# Designing an antibody against an actinomycete head decoration protein

A lysine on one strand of the head decoration protein from Actinomycetes meets both kinds of charge in the starting antibody Fv: an aspartate pairs with it while an arginine lies close by. All structures and binding effects described here are computed, not measured.

Target: MSPIADNLSNTAENRALDWLMGNATTAPTTPLKVALVTANGSDTTAGTEVTGGSYARKNMTVAAATNGATSNSADLSWTGMPAATVVGVEVWDNAGTPVRLWYGALTTPRTVAAGDELKIVAGSLSFSLA

Starting Fv: VH: EVQLQQSGPVLVKPGASVKISCKASGYTYTFSVPHWVRQSNGKSLEWIGRIYIDDGDTSYKHNFKDKASLTVDKSSSTAYMELHSLTSEDSAVYYCARSSFGYWGQGTTLTVSS VL: QAVVTQESALTTSPGETVTLTCRSSTGAVTDQHDANWVQEKPDHLFTGLIAGSKYRFPGVPARFSGSLIGDKAALTITGAQTEDEAIYFCALEYNNQDVFGGGTKLTVL

Co-folded model of the target and the binder:
């Protein structure tokens, strides 16, 4: 499995720029969570999230950034999945109304049967800024 | 109709290694997670480890890191567990399980006897 | 090192509702923990019942349900039957490892 979260959402882009340029901005509320999607979204529109089974967004920990990059520092595992074809991932914060920060497609979609497990290995969900 | 068929019972001497197999049938997806569990003297279950068939990534309970080695053969849907440096304390029934412990093999009895 | 605790034994009667629990030494069991329930019947016959705290496997009778209750994972049998006499194990996932509880022996009289 090769998940790639290469894209900031439009909201995350603006917040990062505001922070860098000295404007008022809003930090993400932690813990960050990873969502699985059956259809990918865009910079402005969230994808179609998996529903059913025992699926829930999973908390993510990340390594300290080095050279403009970081990744998940522990495995992300889902058990009791609904039957689904997972095509991508999204990163959301933990605000009362969660905010999507990152999105990306899997290099290869994964079809799981109901009750199966899905794992994203530590280090394989990558995030970078030029 | 998922079925997990394990290799037959094994009798070995202390210090030996054994390789136990677990073949899945009735399962059309290559993406799954075999787990290995043992049961000694009929009561407690002890999780040994798991392997992702997709990329071969493994996780082991700490005390099994040097005892067990997990591998898979994707083309035959077969998971393997090799157990090393066996002692009489390793005598148990060993199970494979898949899909969040939804499906179990029939068990493989390992007897380590001098 | 996490310890998973289950009732050692419970007794119920046919038709009654019984709830088995699964507690973690590390704190509350939440939707971030994957609680899996397994039934062992005589002759070491293992069957998965529940995955991820609430998903019921195909062929498992509808009287079995999984949930999170308070700080624990729970397996509820609504209208227990004599064939439900078995040992029930839960497993919780911690740090990419699974930890089994000691099992609950359910007697149905």
């Amino acid at each position: 499995m090769s998940p790639i979260a290469d894209n900031l959402s439009n909201t995350a882009e603006n917040r990062a720029l505001d922070w860098l340029m000295g404007n008022a901005t809003t930090a993400p509320t932690t813990p960050l969570k990873v969502a699985l999607v059956t259809a990918n979204g865009s910079d402005t529109t969230a994808g179609t999230e998996v529903t059913g089974g025992s699926y829930a967004r999973k908390n993510m920990t990340v390594a300290a950034a080095t050279n403009g990059a970081t990744s998940n520092s522990a495995d992300l595992s889902w058990t009791g999945m609904p039957a689904a074809t997972v095509v991508g991932v999204e990163v959301w914060d933990n605000a009362g109304t969660p905010v999507r920060l990152w999105y990306g497609a899997l290099t290869t979609p994964r079809t799981v049967a109901a009750g199966d497990e899905l794992k994203i290995v530590a280090g394989s969900l990558s995030f970078s800024l030029a | 109709e998922v079925q997990l068929q394990q290799s037959g019972p094994v009798l070995v001497k202390p210090g030996a290694s054994v390789k136990i197999s677990c073949k899945a049938s009735g399962y059309t997806y290559t993406f799954s997670v075999p787990h290995w569990v043992r049961q000694s003297n009929g009561k407690s279950l002890e999780w040994i480890g798991r392997i992702y068939i997709d990329d071969g990534d493994t996780s082991y309970k700490h005390n099994f890191k040097d005892k067990a080695s997990l591998t898979v053969d994707k083309s035959s849907s077969t998971a393997y567990m090799e157990l090393h440096s066996l002692t009489s304390e390793d005598s148990a029934v060993y199970y494979c399980a898949r899909s969040s412990f939804g499906y179990w093999g029939q068990g493989t009895t390992l007897t380590v006897s001098s | 090192q996490a310890v998973v605790t289950q009732e050692s034994a419970l007794t119920t009667s046919p038709g009654e509702t019984v709830t088995l629990t699964c507690r973690s030494s590390t704190g509350a069991v939440t939707d971030q923990h994957d609680a899996n329930w397994v039934q062992e019947k005589p002759d070491h016959l293992f069957t998965g019942l529940i995955a991820g705290s609430k998903y019921r496997f195909p062929g498992v009778p509808a009287r079995f349900s999984g949930s999170l209750i308070g700080d624990k994972a729970a397996l509820t049998i609504t209208g227990a039957q004599t064939e439900d006499e078995a040992i029930y194990f839960c497993a919780l996932e911690y740090n990419n490892q699974d930890v089994f509880g000691g099992g609950t022996k359910l007697t149905v009289l």

Numbering runs sequentially along each chain, and that lysine is target K119. Each trial is compared with the parent sequence, the best design so far, and its swaps are carried forward only if predicted binding improves.

## The target's lysines and loops

What happens with heavy Y52S and light D34G? Predicted binding is reduced. In CDR-H2, heavy Y52 lies against target K119, whereas serine makes no lasting contact. In CDR-L1, glycine gives up the salt bridge to target K58 and the hydrogen bond to target T79. Target K119 also trades heavy D57 for light E93 as its charge partner. Either swap could be responsible.

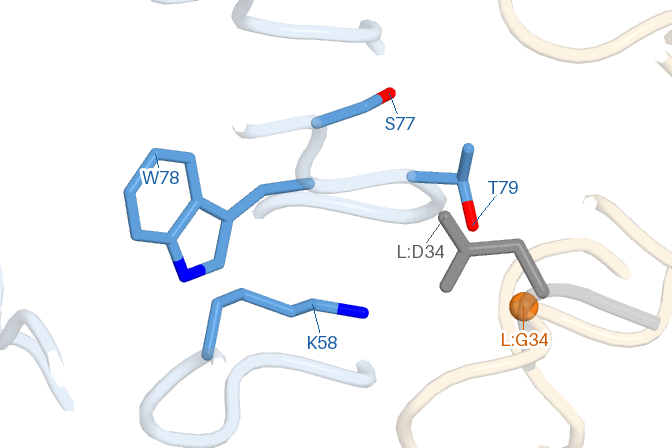
Light D34G beside target K58 and T79, with the old side chain gray, the new one orange and target residues blue. Dashes in these pictures mark polar contacts in a single prediction; the text goes by what most predictions agree on, which may be fewer bonds.

How does the design take heavy S99Q/S100L with light K54T? Predicted binding is sharply reduced, and the complex cannot be placed reliably. In the parent sequence, these CDR-H3 serines hydrogen-bond to target D116 and the backbone of target G80 and G115, while light K54 rests against target S54. Larger residues may crowd the serines' space, but there are no trustworthy new contacts to check.

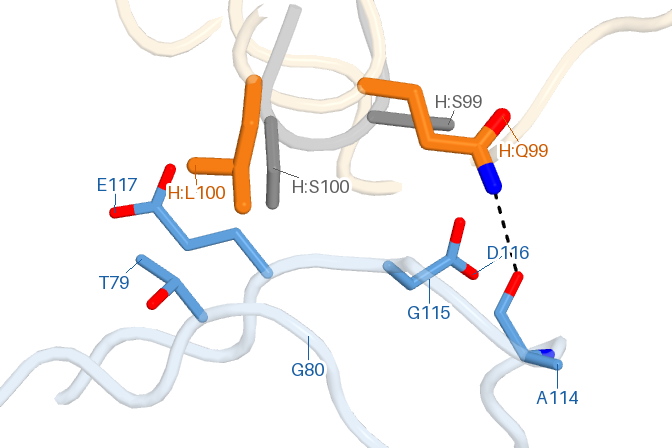
Heavy S99Q/S100L near target G80, G115, D116 and E117.

What about light D31Y/G52R? Again predicted binding is greatly reduced and the arrangement is uncertain. The original residues use their backbones to hydrogen-bond to target K58 and S54, respectively. Such close approaches may leave little room for tyrosine or arginine.

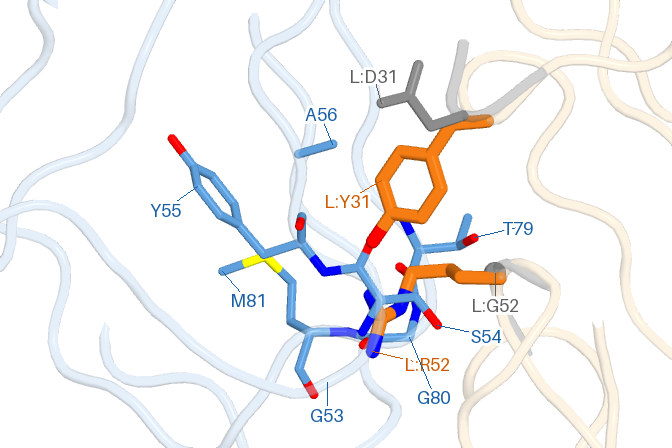
Light D31Y/G52R, laid onto the earlier design's pose, near target S54, A56 and G80.

## The aromatic residues and CDR-L2

What follows from heavy F31I and light F57M? Predicted binding is essentially unchanged. Isoleucine takes over the ring's contact with target R110, methionine only brushes target G115, and heavy Y27 loses its hydrogen bond to target D116. Neither ring seems essential.

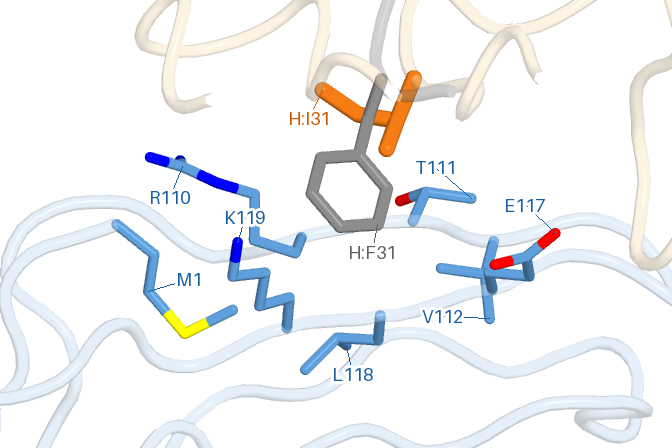
Heavy F31I beside target R110 and T111.

How do heavy Y52F and light D31T fare? Predicted binding is improved, and both enter the parent sequence. Phenylalanine keeps the contact with target K119 and adds target L118, plausibly because a nonpolar ring suits leucine and the hydrocarbon stem of lysine. Threonine preserves the contact with target A56 and the backbone bond to target K58. Heavy S59 gains a hydrogen bond to target K119, while those from heavy Y27 and light D34 lapse. The credit cannot be divided between the swaps.

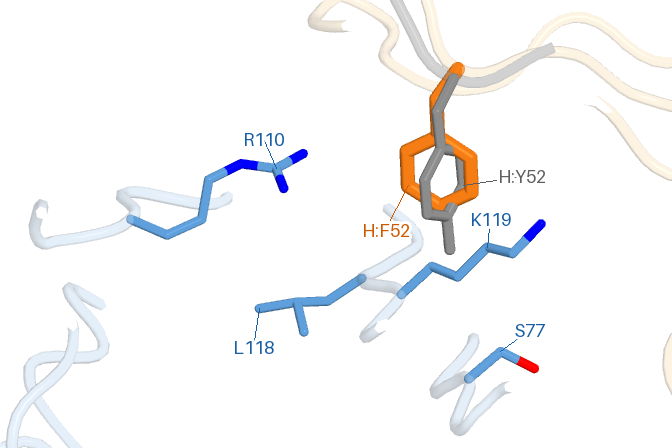
Heavy Y52F beside target L118 and K119.

What do heavy F52N and light Y55F do? They reduce predicted binding. Asparagine loses hold of target L118 and K119, and the salt bridges from heavy R50 to target E117 and heavy D57 to target K119 give way to other pairings. Light F55 keeps all the tyrosine's contacts. Together with the serine result, this suggests that heavy position 52 needs a ring.

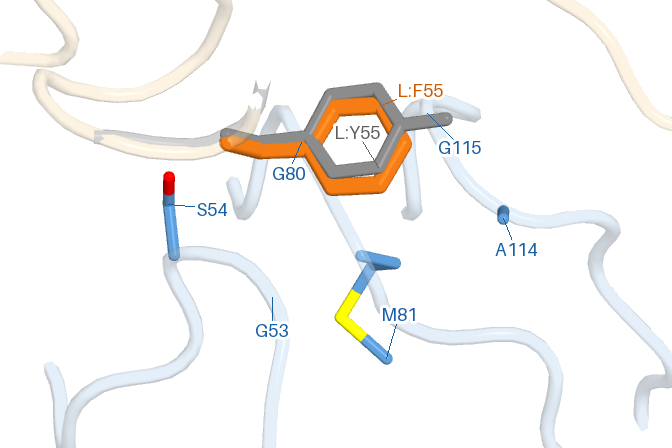
Light Y55F among target G53, G80, A114 and G115.

What is the effect of light S53T/K54S in CDR-L2? Predicted binding is strongly reduced. Light position 53 hardly meets the target either way. Light S54 keeps the backbone bond to target S54 and replaces lysine's packing with another hydrogen bond. Farther off, heavy R50 and D57 lose their bridges to target E117 and K119. The small local changes do not readily explain so large a loss.

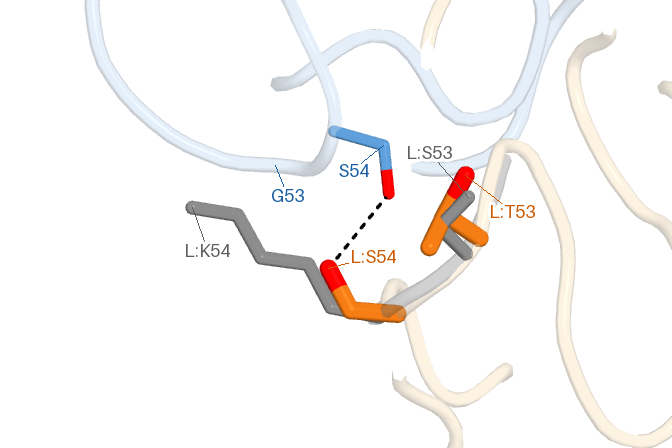
Light S53T/K54S beside target G53 and S54.

## CDR-H1 and the CDR3 loops

Where do heavy Y29K/F31Y and light H33N lead? Predicted binding is about the same, so none is retained. Lysine touches target A113 as tyrosine did, and heavy Y31 reaches target R110, where the parent's phenylalanine only grazes target D116. Light position 33 stays out of contact. Heavy S100 loses its bond to target G80, perhaps offsetting any gain.

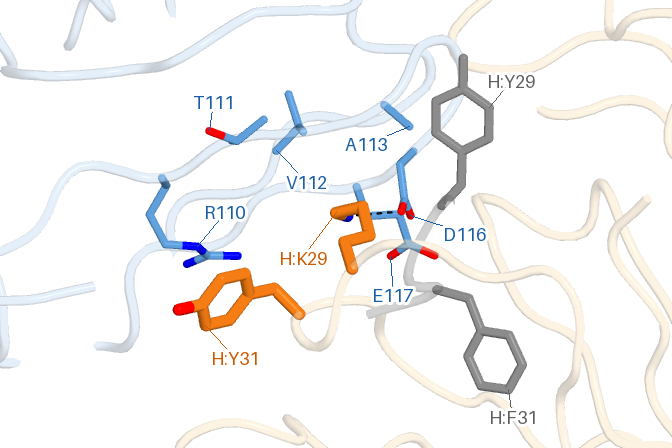
Heavy Y29K/F31Y near target R110 and A113, with the old binder laid onto the new pose.

And heavy F31Y/P34A/F101L? Predicted binding is improved, and all three are carried forward. The contacts say little about why: heavy position 31 skims target D116 before and after, position 34 stays off the target, and L101 just reaches target E117. A change in loop shape or flexibility is possible, but no swap is isolated.

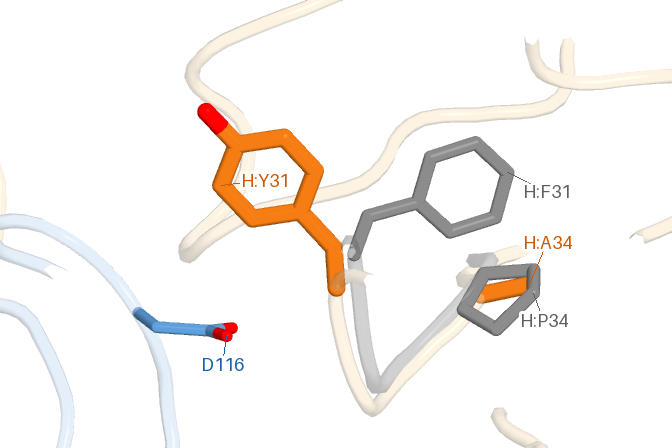
Heavy F31Y/P34A with target D116.

What comes of light F57L/N96K? Predicted binding is reduced by a wide margin. Light position 57 remains at the fringe of target G115. In CDR-L3, light N96 hydrogen-bonds to the backbone of target D75, but lysine makes no stable contact despite its complementary charge. Light Y55 also loses target G80. Since methionine was tolerated at light 57, N96K is the likelier cause.

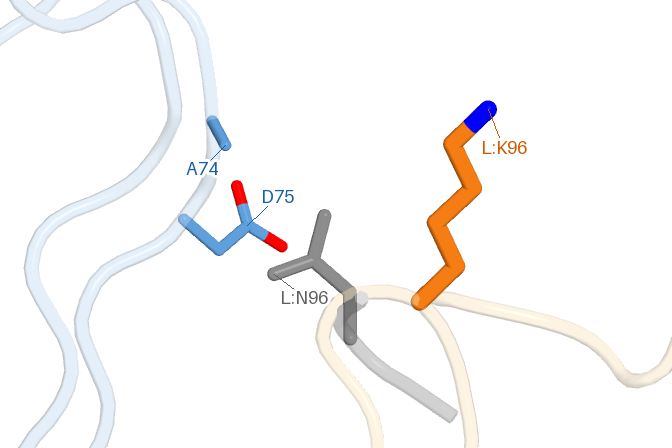
Light N96K beside target A74 and D75.

How does heavy T58N/S100R with light Y55F compare? Predicted binding is heavily reduced. Heavy R100 lies against target T79 and E117 and keeps its backbone bond to the latter, but loses serine's bonds to target G80 and G115. The heavy R50 and D57 salt bridges go too. Heavy position 58 loses only a glancing contact, and light F55 matches tyrosine's contacts, so suspicion falls on the arginine.

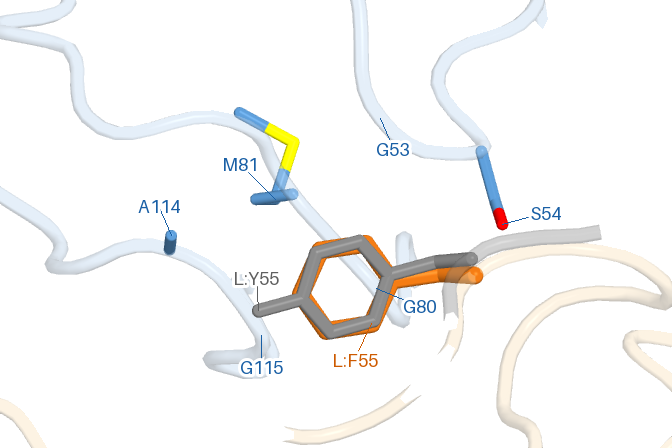
Light Y55F near target S54, G80 and G115.

What does heavy Y29K/V33A bring? Predicted binding is improved, and this becomes the parent sequence. Lysine retains target A113 but lets go of target T111, and alanine only brushes target D116 and E117, where valine pressed against E117. Lost contacts do not explain a gain. Alanine may relieve crowding, or lysine may suit the acidic neighborhood, although Y29K brought no net benefit in its earlier combination.

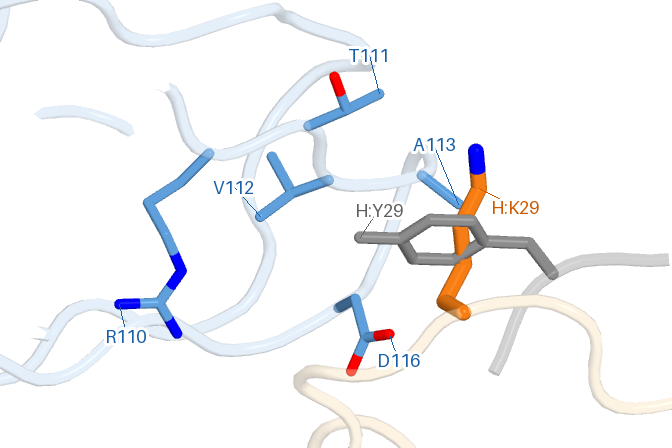
Heavy Y29K near target T111, A113 and D116.

## CDR-H2 and the surface around target T79 and G80

What about heavy I53Y and light S53T? Predicted binding is effectively unchanged. Heavy position 53 makes no persistent contact with either side chain, and light T53 grazes target S54 as serine does. This tolerance points to light K54S as the more probable culprit in the earlier CDR-L2 pair.

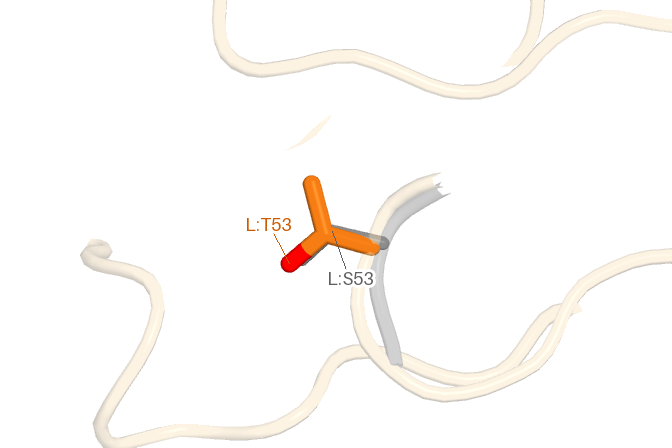
Light S53T, with no target residue close enough to be drawn.

How do heavy S32K/D57N and light Y55L turn out? Predicted binding is reduced. Heavy position 32 remains peripheral, while N57 replaces the salt bridge to target K119 with a hydrogen bond, also removing a like-charge encounter with target D75. Light L55 loses target A114 and G115, and heavy K29 and Y31 lose target A113 and R110. Both the missing charge pair and the smaller covered surface could contribute.

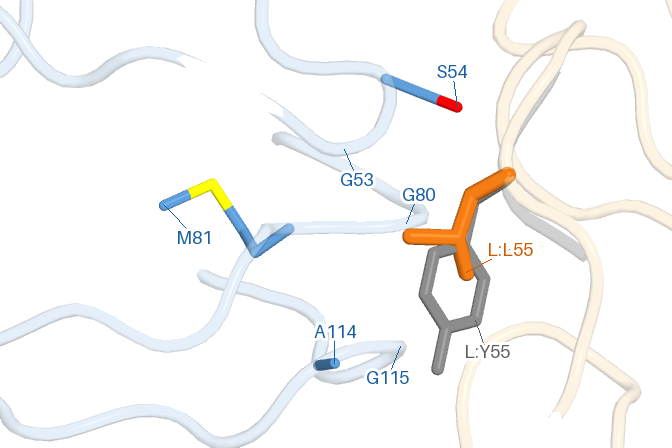
Light Y55L among target G53, G80, A114 and G115.

What happens when light D34G/Y55L are combined? Once more, predicted binding is reduced. Glycine forfeits the salt bridge to target K58 and most contact with target T79. Leucine keeps target G53 and the backbone bond to target S54, but misses target G80, A114 and G115. Glycines leave the target's backbone exposed, and a broad ring probably covers it better than a branched chain.

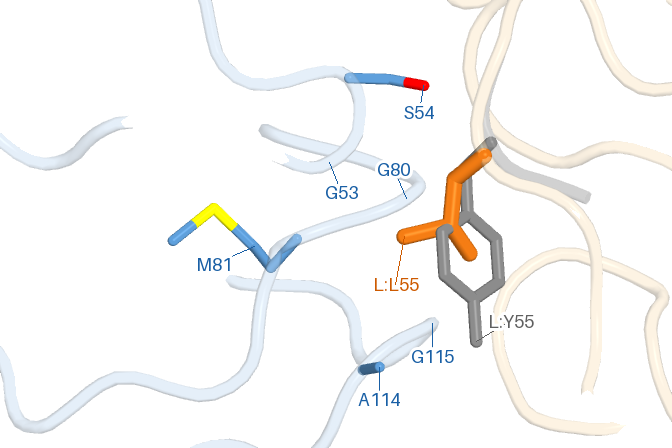
Light Y55L near target G53, S54, G80 and G115.

What is the result of heavy K29Y/Y31D with light D34Q? Predicted binding is reduced. Heavy Y29 fails to hold target A113, and D31 touches target R110 without forming a salt bridge, losing target T111. Light Q34 hydrogen-bonds to the backbone of target S77 and T79 and meets target W78, but gives up the bridge to target K58. Light E93 takes over that pairing, yet the new contacts apparently do not make up for the losses.

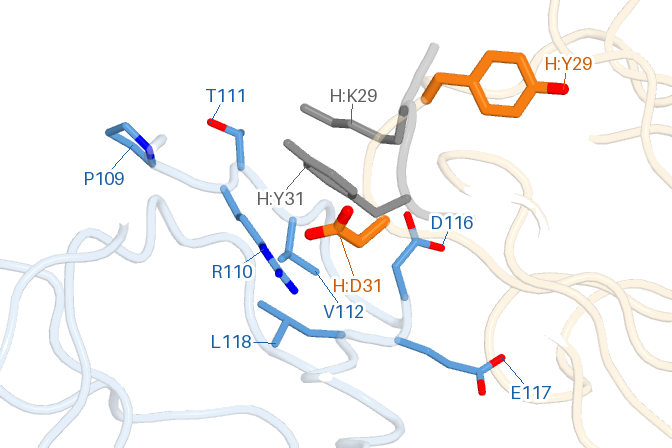
Heavy K29Y/Y31D near target R110, T111 and D116.

How does the design respond to heavy S100N and light A51L? Predicted binding is markedly reduced. Asparagine hydrogen-bonds to target T79 instead of the backbone of target G80 and G115. Light L51, a framework residue, keeps its backbone bond to target S54 and adds contact with target G115. Either may crowd the interface, though leucine and arginine at heavy 100 also accompanied large losses.

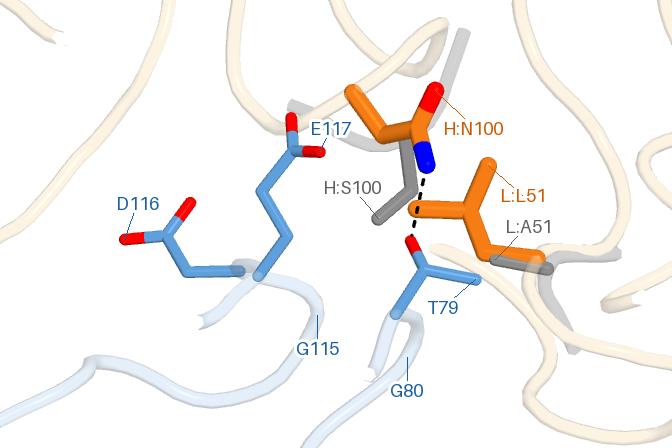
Heavy S100N and light A51L near target T79, G80, G115 and E117.

## What the target wants

The best design carries heavy Y29K/F31Y/V33A/P34A/Y52F/F101L and light D31T. Its predicted binding is greatly improved over the start, and its interface is modelled with confidence.

Final Fv: VH: EVQLQQSGPVLVKPGASVKISCKASGYTKTYSAAHWVRQSNGKSLEWIGRIFIDDGDTSYKHNFKDKASLTVDKSSSTAYMELHSLTSEDSAVYYCARSSLGYWGQGTTLTVSS VL: QAVVTQESALTTSPGETVTLTCRSSTGAVTTQHDANWVQEKPDHLFTGLIAGSKYRFPGVPARFSGSLIGDKAALTITGAQTEDEAIYFCALEYNNQDVFGGGTKLTVL

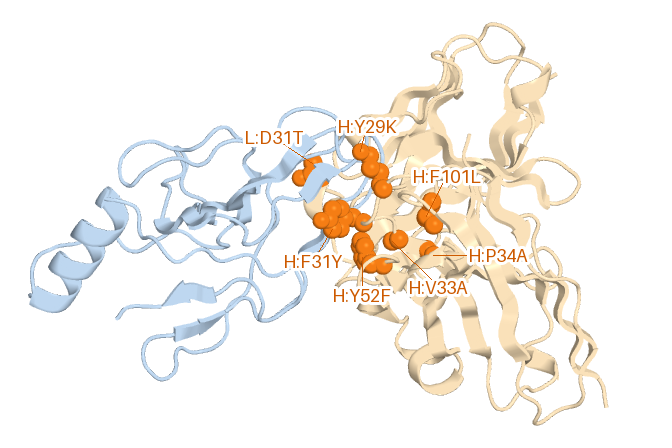
The whole final complex, with the target pale blue, the binder pale orange and side chains that differ from the start as orange spheres.

Because swaps always came in groups, preferences at single positions are inferences. The predictions favor a small serine at heavy 100, bonding to the backbone of target G80 and G115, with heavy S99 beside it. They favor aromatic rings at heavy 52, over target L118 and K119, and at light 55, across target G53, G80, A114 and G115. Phenylalanine does best at the former, and no replacement design beats tyrosine at the latter.

Charges are best kept paired: heavy R50 with target E117, heavy D57 with target K119, and light D34 with target K58. The predictions also favor retaining light K54 against target S54 and light N96 against target D75, with compact residues at light 31, 51 and 52, whose backbones meet the target. CDR-H1 is more accommodating, as are heavy 53 and light 53.

The changes to avoid are added bulk at close backbone contacts, loss of the ring at heavy 52 or light 55, and new charges that merely lie near an opposite charge without pairing with it.